# Reading a minibinder's interface with a PqqD family protein

A tyrosine on an exposed strand marks this site on the target, a PqqD family protein. Its backbone pairs with a strand of a 94-residue minibinder, whose helices also reach it. All structures and binding outcomes described here are computed predictions, and none has been measured.

Target sequence: MTAPSFAPDTRLTQTVGVVAAEMDGETVMMDIDKGVYFAITGTGSQIWAAMDSPATLEEIVAELRREFDTSDVEDLERTVAEFVDKLLSNGLVTAAN

Starting binder: SNNVEVEERPGGTSIRITFPLNNLRPKEPTELQRMSREERKERSARNYLRLRAETIAGNAEKLKTASGEEAERYLAAMASFLTDLEEYLERILQ

Folding the sequences together gives this model.
Amino acid sequence: MTAPSFAPDTRLTQTVGVVAAEMDGETVMMDIDKGVYFAITGTGSQIWAAMDSPATLEEIVAELRREFDTSDVEDLERTVAEFVDKLLSNGLVTAAN
Amino acid sequence: SNNVEVEERPGGTSIRITFPLNNLRPKEPTELQRMSREERKERSARNYLRLRAETIAGNAEKLKTASGEEAERYLAAMASFLTDLEEYLERILQ
């Protein structure tokens, strides 16, 4: 496990130019420049959707706690941060200063 | 299981990114959960068509400044997307 590549107060947003669509519970995305398709399902799709407008990690986690039963979940914030870091490293999300 | 999976496909590389807690229970039924099976199929078909149209348009835009092998790759991608579209339509119409 590694620390995420972004500060806690960084605002994160969906990368401009990524084409995305929801299809039967999946979010399918296309990066035309790289010729790469991405797929995200379930709760991961909700994390992606939470960054339709710039949001901090804390705001994203708070939205998940409001919409889902997270009472039995340990390390929710860390797990979300690791997932967002994967989205960042693949260019699907960018930091909005 | 792995958080990132990579597949090679005729139109390009496919990467699946998985959130480990992917089965959290919503506190309220989602819009998708309230929809009938037929309504979900229709929405998915519209979204798929929109994604394909935007992707084809994006490839066409890149083609305006491409040449040689680069141009051939964008054209091949567009042809592949149309083939996938035909296959998709046949599956949902069954």

That tyrosine is the target's Tyr37. Each trial makes one mutation in the reference, the best binder so far.

## The first helix and the paired strand

Trial 1, p.Asn47Leu, is expected to reduce affinity sharply. In the binder's first helix, Asn47 rests against target Glu22 and hydrogen-bonds to its backbone. With leucine, the complex cannot be modelled reliably. Leucine's side chain cannot form that bond, which may explain the loss.

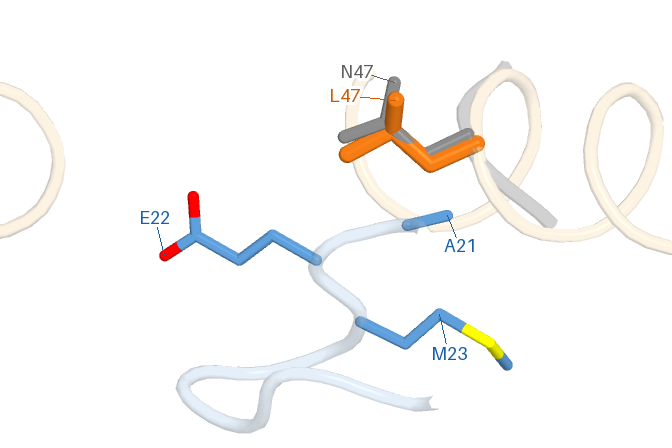
The p.Asn47Leu site, with the old side chain gray, the new one orange, and target Ala21, Glu22 and Met23 blue. The close-ups each come from a single predicted structure, whose polar contacts are dashed; the description keeps to bonds found in a majority of the models.

Trial 2 makes p.Thr13Lys, and predicted binding is improved. This position on the binder's second strand keeps its backbone pairing with target Gly35 and Tyr37, and now also touches target Val36. Lysine's long hydrocarbon stem plausibly supplies useful packing. This design becomes the reference.

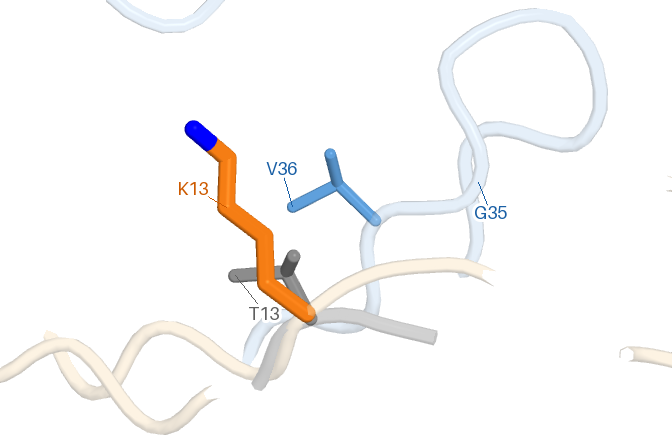
The p.Thr13Lys site beside target Gly35 and Val36.

In trial 3, p.Leu49Glu is expected to enhance affinity greatly. Neither residue at this first-helix position makes lasting contact with the target, so direct contacts do not explain the gain. Packing shifts elsewhere, with binder Ser14 reaching target Tyr37 and binder Leu51 regaining target Ala20, which suggests an indirect effect. The mutation is kept.

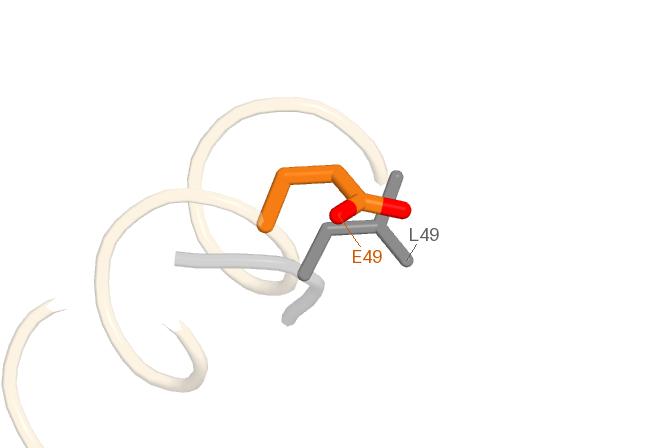
The p.Leu49Glu site, with no target residue near enough to show.

## The helical face and its neighbouring strand

With p.Tyr88Lys in trial 4, predicted binding improves. On the binder's second helix, tyrosine lies against target Met23, Glu26 and Val28, hydrogen-bonding to Glu26 and the Met23 backbone. Lysine keeps those neighbours and trades the hydrogen bonds for a salt bridge to Glu26. Either its charge or its slimmer shape could help. Lys88 joins the reference.

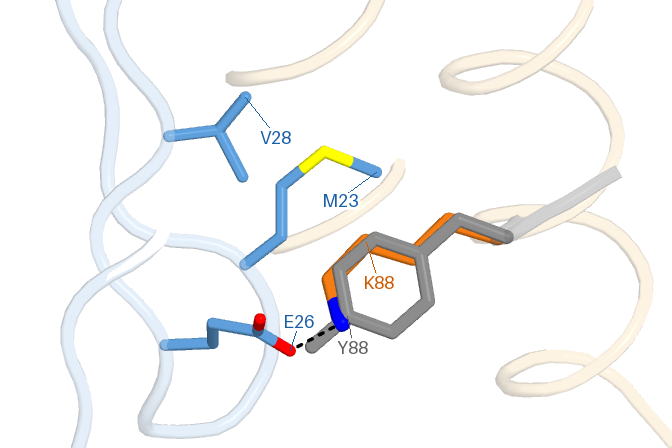
The p.Tyr88Lys site with target Met23, Glu26 and Val28.

Trial 5 introduces p.Ile15Phe, which reduces predicted binding. Both residues touch target Val36 and Phe38 and preserve the strand pairing. However, binder Val4 loses target Lys86, and binder Arg9 loses target Tyr37, so the larger ring may displace nearby parts of the binder. Isoleucine stays.

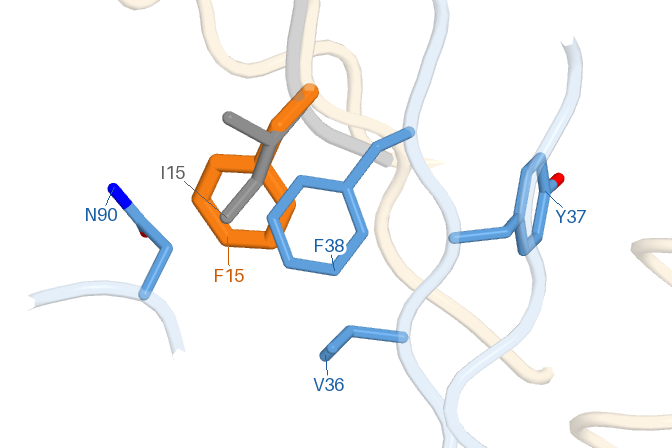
The p.Ile15Phe site among target Val36, Tyr37, Phe38 and Asn90.

Trial 6, p.Asn59Tyr, leaves predicted binding essentially unchanged. From the first helix, asparagine only grazes target Ile32, whereas tyrosine settles against target Met30 and Ile32 and hydrogen-bonds to the latter's backbone. Contacts lost by binder Tyr74, Ala77 and Ser80 may offset these additions. The reference stands.

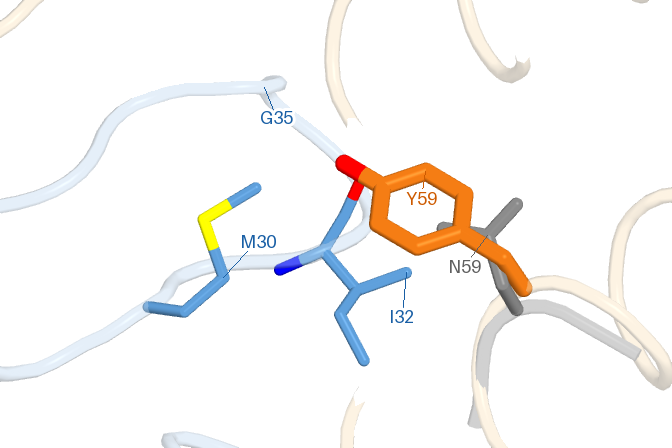
The p.Asn59Tyr site near target Met30, Ile32 and Gly35.

In trial 7, p.Arg16Gly is expected to reduce affinity. Arginine on the binder's paired strand forms a salt bridge with target Glu26, while glycine merely brushes target Ala39. Losing the charge pair and loosening the strand could both contribute. Arginine is retained.

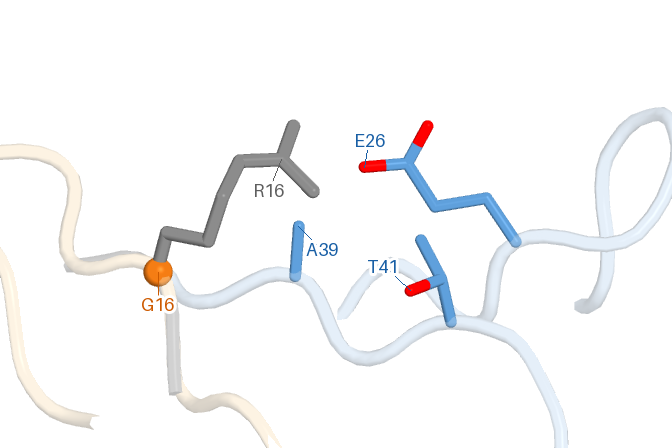
The p.Arg16Gly site with target Glu26, Ala39 and Thr41.

Trial 8 tests p.Leu85Arg, and predicted binding is greatly reduced. Leucine on the second helix covers target Met23 and Val28, but arginine finds no stable contact in the new pose. This hydrophobic patch probably accommodates a charge poorly here. The mutation is dropped.

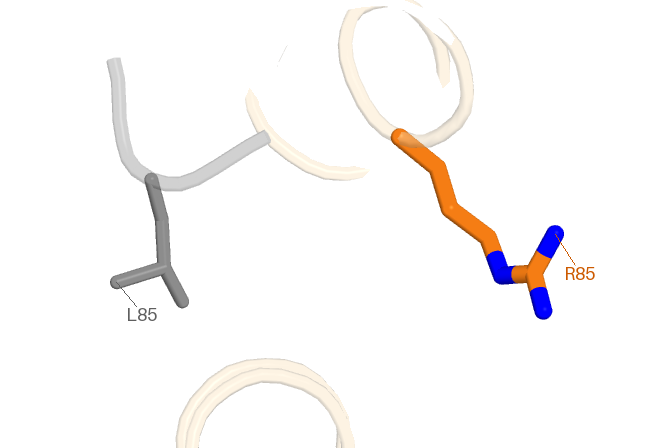
The p.Leu85Arg site, with the old binder overlaid on the new pose and no target residue close enough to draw.

## The strand and its flanking loops

Trial 9 is the reversion p.Lys13Thr, which is expected to reduce affinity. Threonine here touches target Val36 and pairs with target Tyr37, but lacks lysine's backbone bond to target Gly35. Touching Val36 therefore cannot be lysine's whole advantage, and it may instead seat this end of the strand better. Lysine remains.

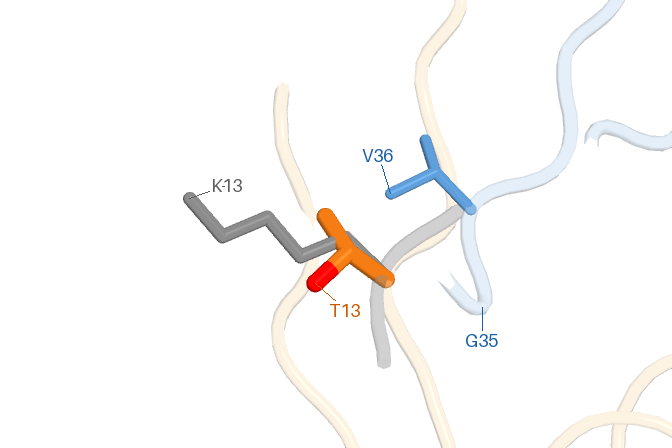
The p.Lys13Thr site next to target Gly35 and Val36.

With p.Phe19Lys in trial 10, predicted binding is reduced. From the loop after the strand, phenylalanine nestles among target Thr43, Gly44, Ile47, Thr79, Val80 and Phe83. Lysine holds none of these contacts, presumably because burying its charge in a largely nonpolar pocket is costly. The reference keeps phenylalanine.

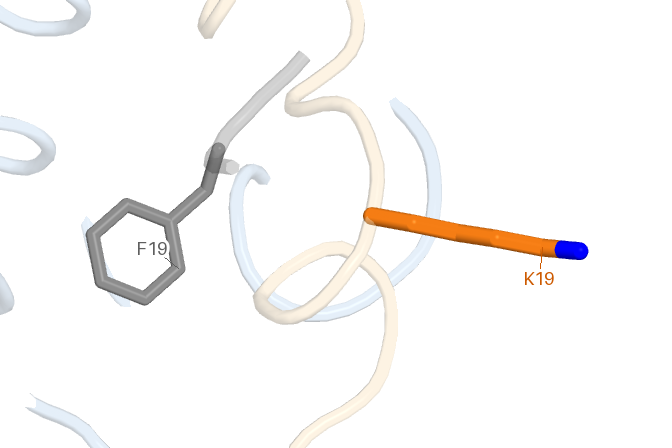
The p.Phe19Lys site, with the old binder superimposed on the new pose and no target residue within drawing range.

Trial 11, p.Gly11Asn, reduces predicted binding. Glycine in the loop before the strand skims target Lys34 and Gly35, while asparagine has no persistent partner, and binder Arg9 stops resting against target Tyr37. The turn may need backbone angles that glycine adopts most easily. Glycine stays.

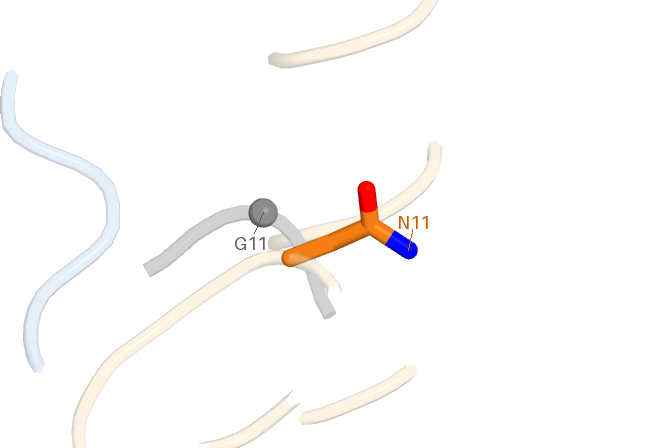
The p.Gly11Asn site, with no target residue close enough to appear.

## The first helix along the target's sheet

Trial 12 brings p.Glu54Leu, and predicted binding is about the same. Both side chains lean on target Val19, and other contacts hold steady. Charge seems to matter little here, and the mutation is not adopted.

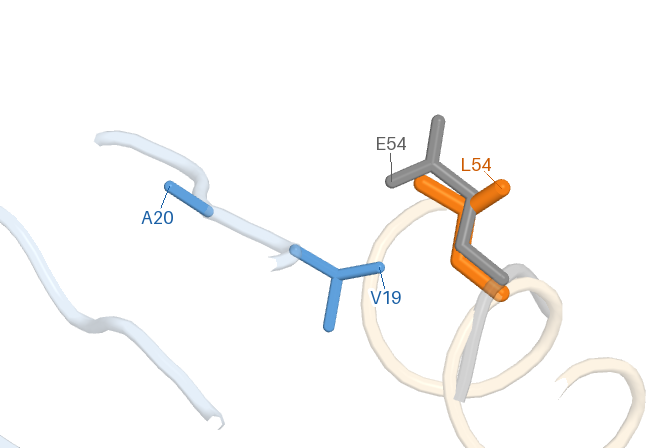
The p.Glu54Leu site beside target Val19 and Ala20.

In trial 13, p.Leu51Arg is expected to reduce affinity severely. Leucine fits against target Val19, Ala20, Ala21 and Val28, whereas the arginine variant yields no trustworthy model of the complex. These small nonpolar side chains likely offer neither room nor a partner for the charge. Leucine is retained.

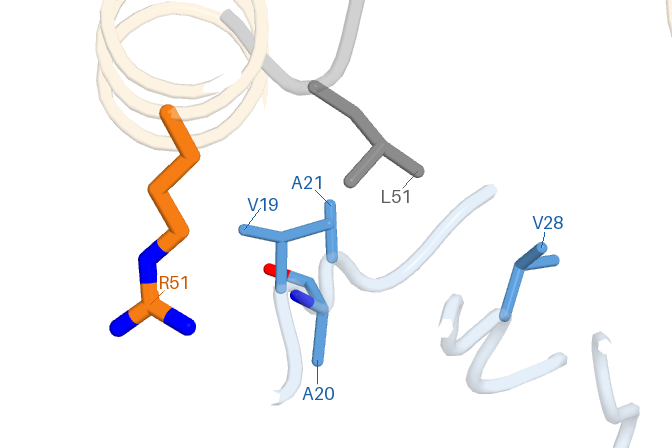
The p.Leu51Arg variant placed on the earlier design's pose, with target Val19, Ala20, Ala21 and Val28.

Trial 14 makes p.Ser44Arg, and predicted binding is reduced. Serine hydrogen-bonds to the backbone of target Asp24, while arginine forms a salt bridge with its side chain. Meanwhile, binder Lys88 and Ile92 lose target Met23, suggesting that the added bulk disturbs neighbouring packing. Serine remains.

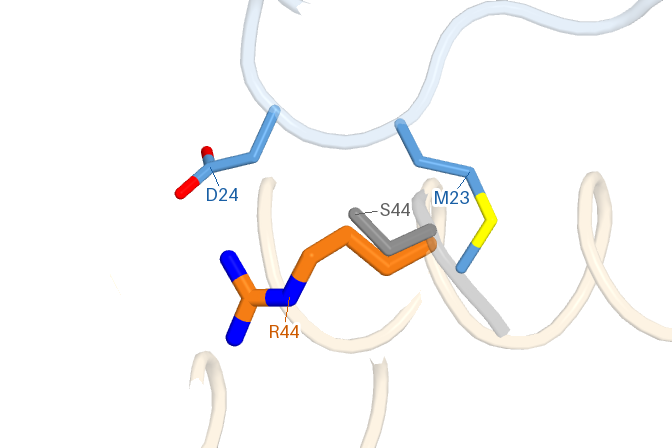
The p.Ser44Arg site with target Met23 and Asp24.

## The hairpin loop and the second helix

Trial 15, p.Gly11Tyr, is expected to reduce affinity. Glycine's light touch on the target gives way to no lasting contact. Binder Arg9 also loses target Tyr37, and binder Lys13 loses its backbone bond to target Gly35. Together with the asparagine result, this suggests a turn that prefers glycine, which the reference keeps.

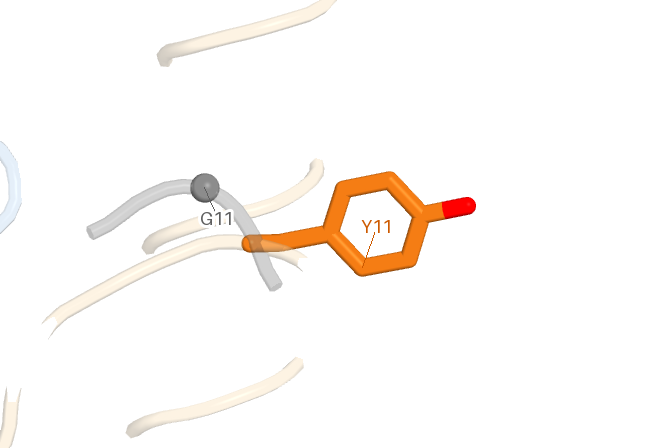
The p.Gly11Tyr site, with no target residue near enough to include.

With p.Lys88Leu in trial 16, predicted binding is effectively unchanged. Leucine still meets target Met23 and Glu26, but gives up target Val28 and the salt bridge. The bridge thus appears dispensable, and lysine's advantage over tyrosine may owe more to removing the bulky ring. Lysine stays.

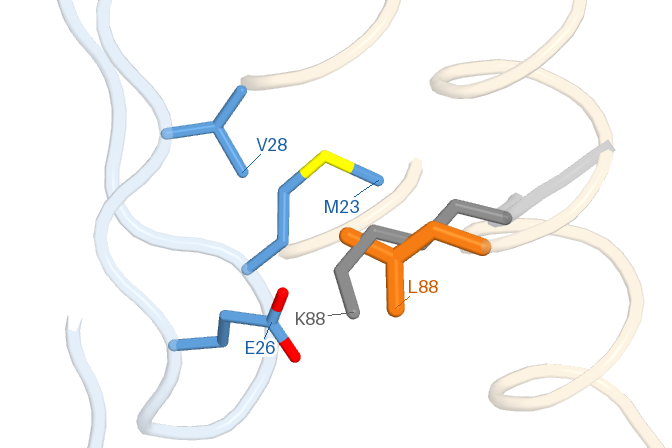
The p.Lys88Leu site facing target Met23, Glu26 and Val28.

Trial 17 introduces p.Arg9Tyr, reducing predicted binding. Arginine in the binder's hairpin loop lies against target Tyr37 and hydrogen-bonds to it. Tyrosine keeps the packing but bonds to the backbone of target Gly35 instead, while binder Ile17 loses target Lys86. The exchange may seat the hairpin less well, and it is not carried forward.

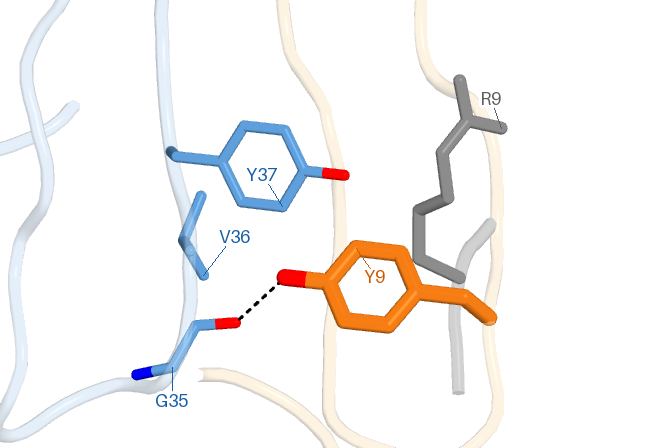
The p.Arg9Tyr site alongside target Gly35, Val36 and Tyr37.

## The whole interface

The best design combines p.Thr13Lys, p.Leu49Glu and p.Tyr88Lys. Its interface is modelled with confidence, and its predicted binding is greatly improved over the start.

Final binder: SNNVEVEERPGGKSIRITFPLNNLRPKEPTELQRMSREERKERSARNYERLRAETIAGNAEKLKTASGEEAERYLAAMASFLTDLEEKLERILQ

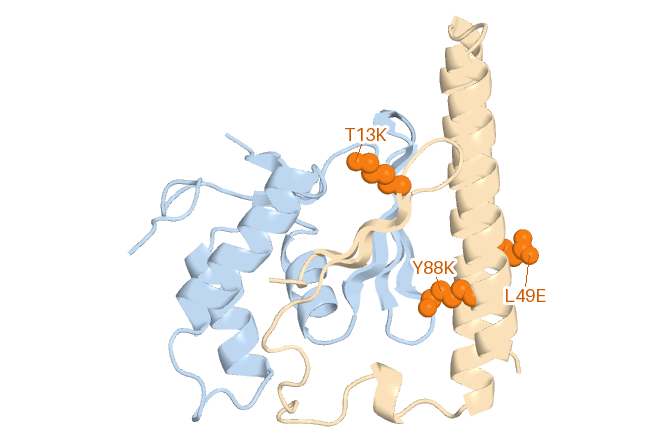
The final complex, with the target pale blue, the binder pale orange, and side chains that differ from the start as orange spheres.

The predictions favor a binder strand paired with target Gly35, Tyr37 and Ala39, flanked by hydrophobic anchors. Binder Phe19 fills the pocket between the target's helices, while binder Leu51 and Leu85 cover the nonpolar surface around target Val28. Compact polar side chains at binder positions 44 and 47 suit the target's backbone, and binder Arg9 and Arg16 engage target Tyr37 and Glu26, respectively.

Elsewhere in the binder, the models prefer glycine at 11, lysine at 13, isoleucine at 15 and, apparently indirectly, glutamate at 49. Position 88 accepts lysine or leucine, and positions 54 and 59 tolerate the replacements tried. The predictions argue against charging the hydrophobic anchors, enlarging binder residues 11, 15 or 44, or removing the polar contacts of binder Arg9, Arg16 and Asn47.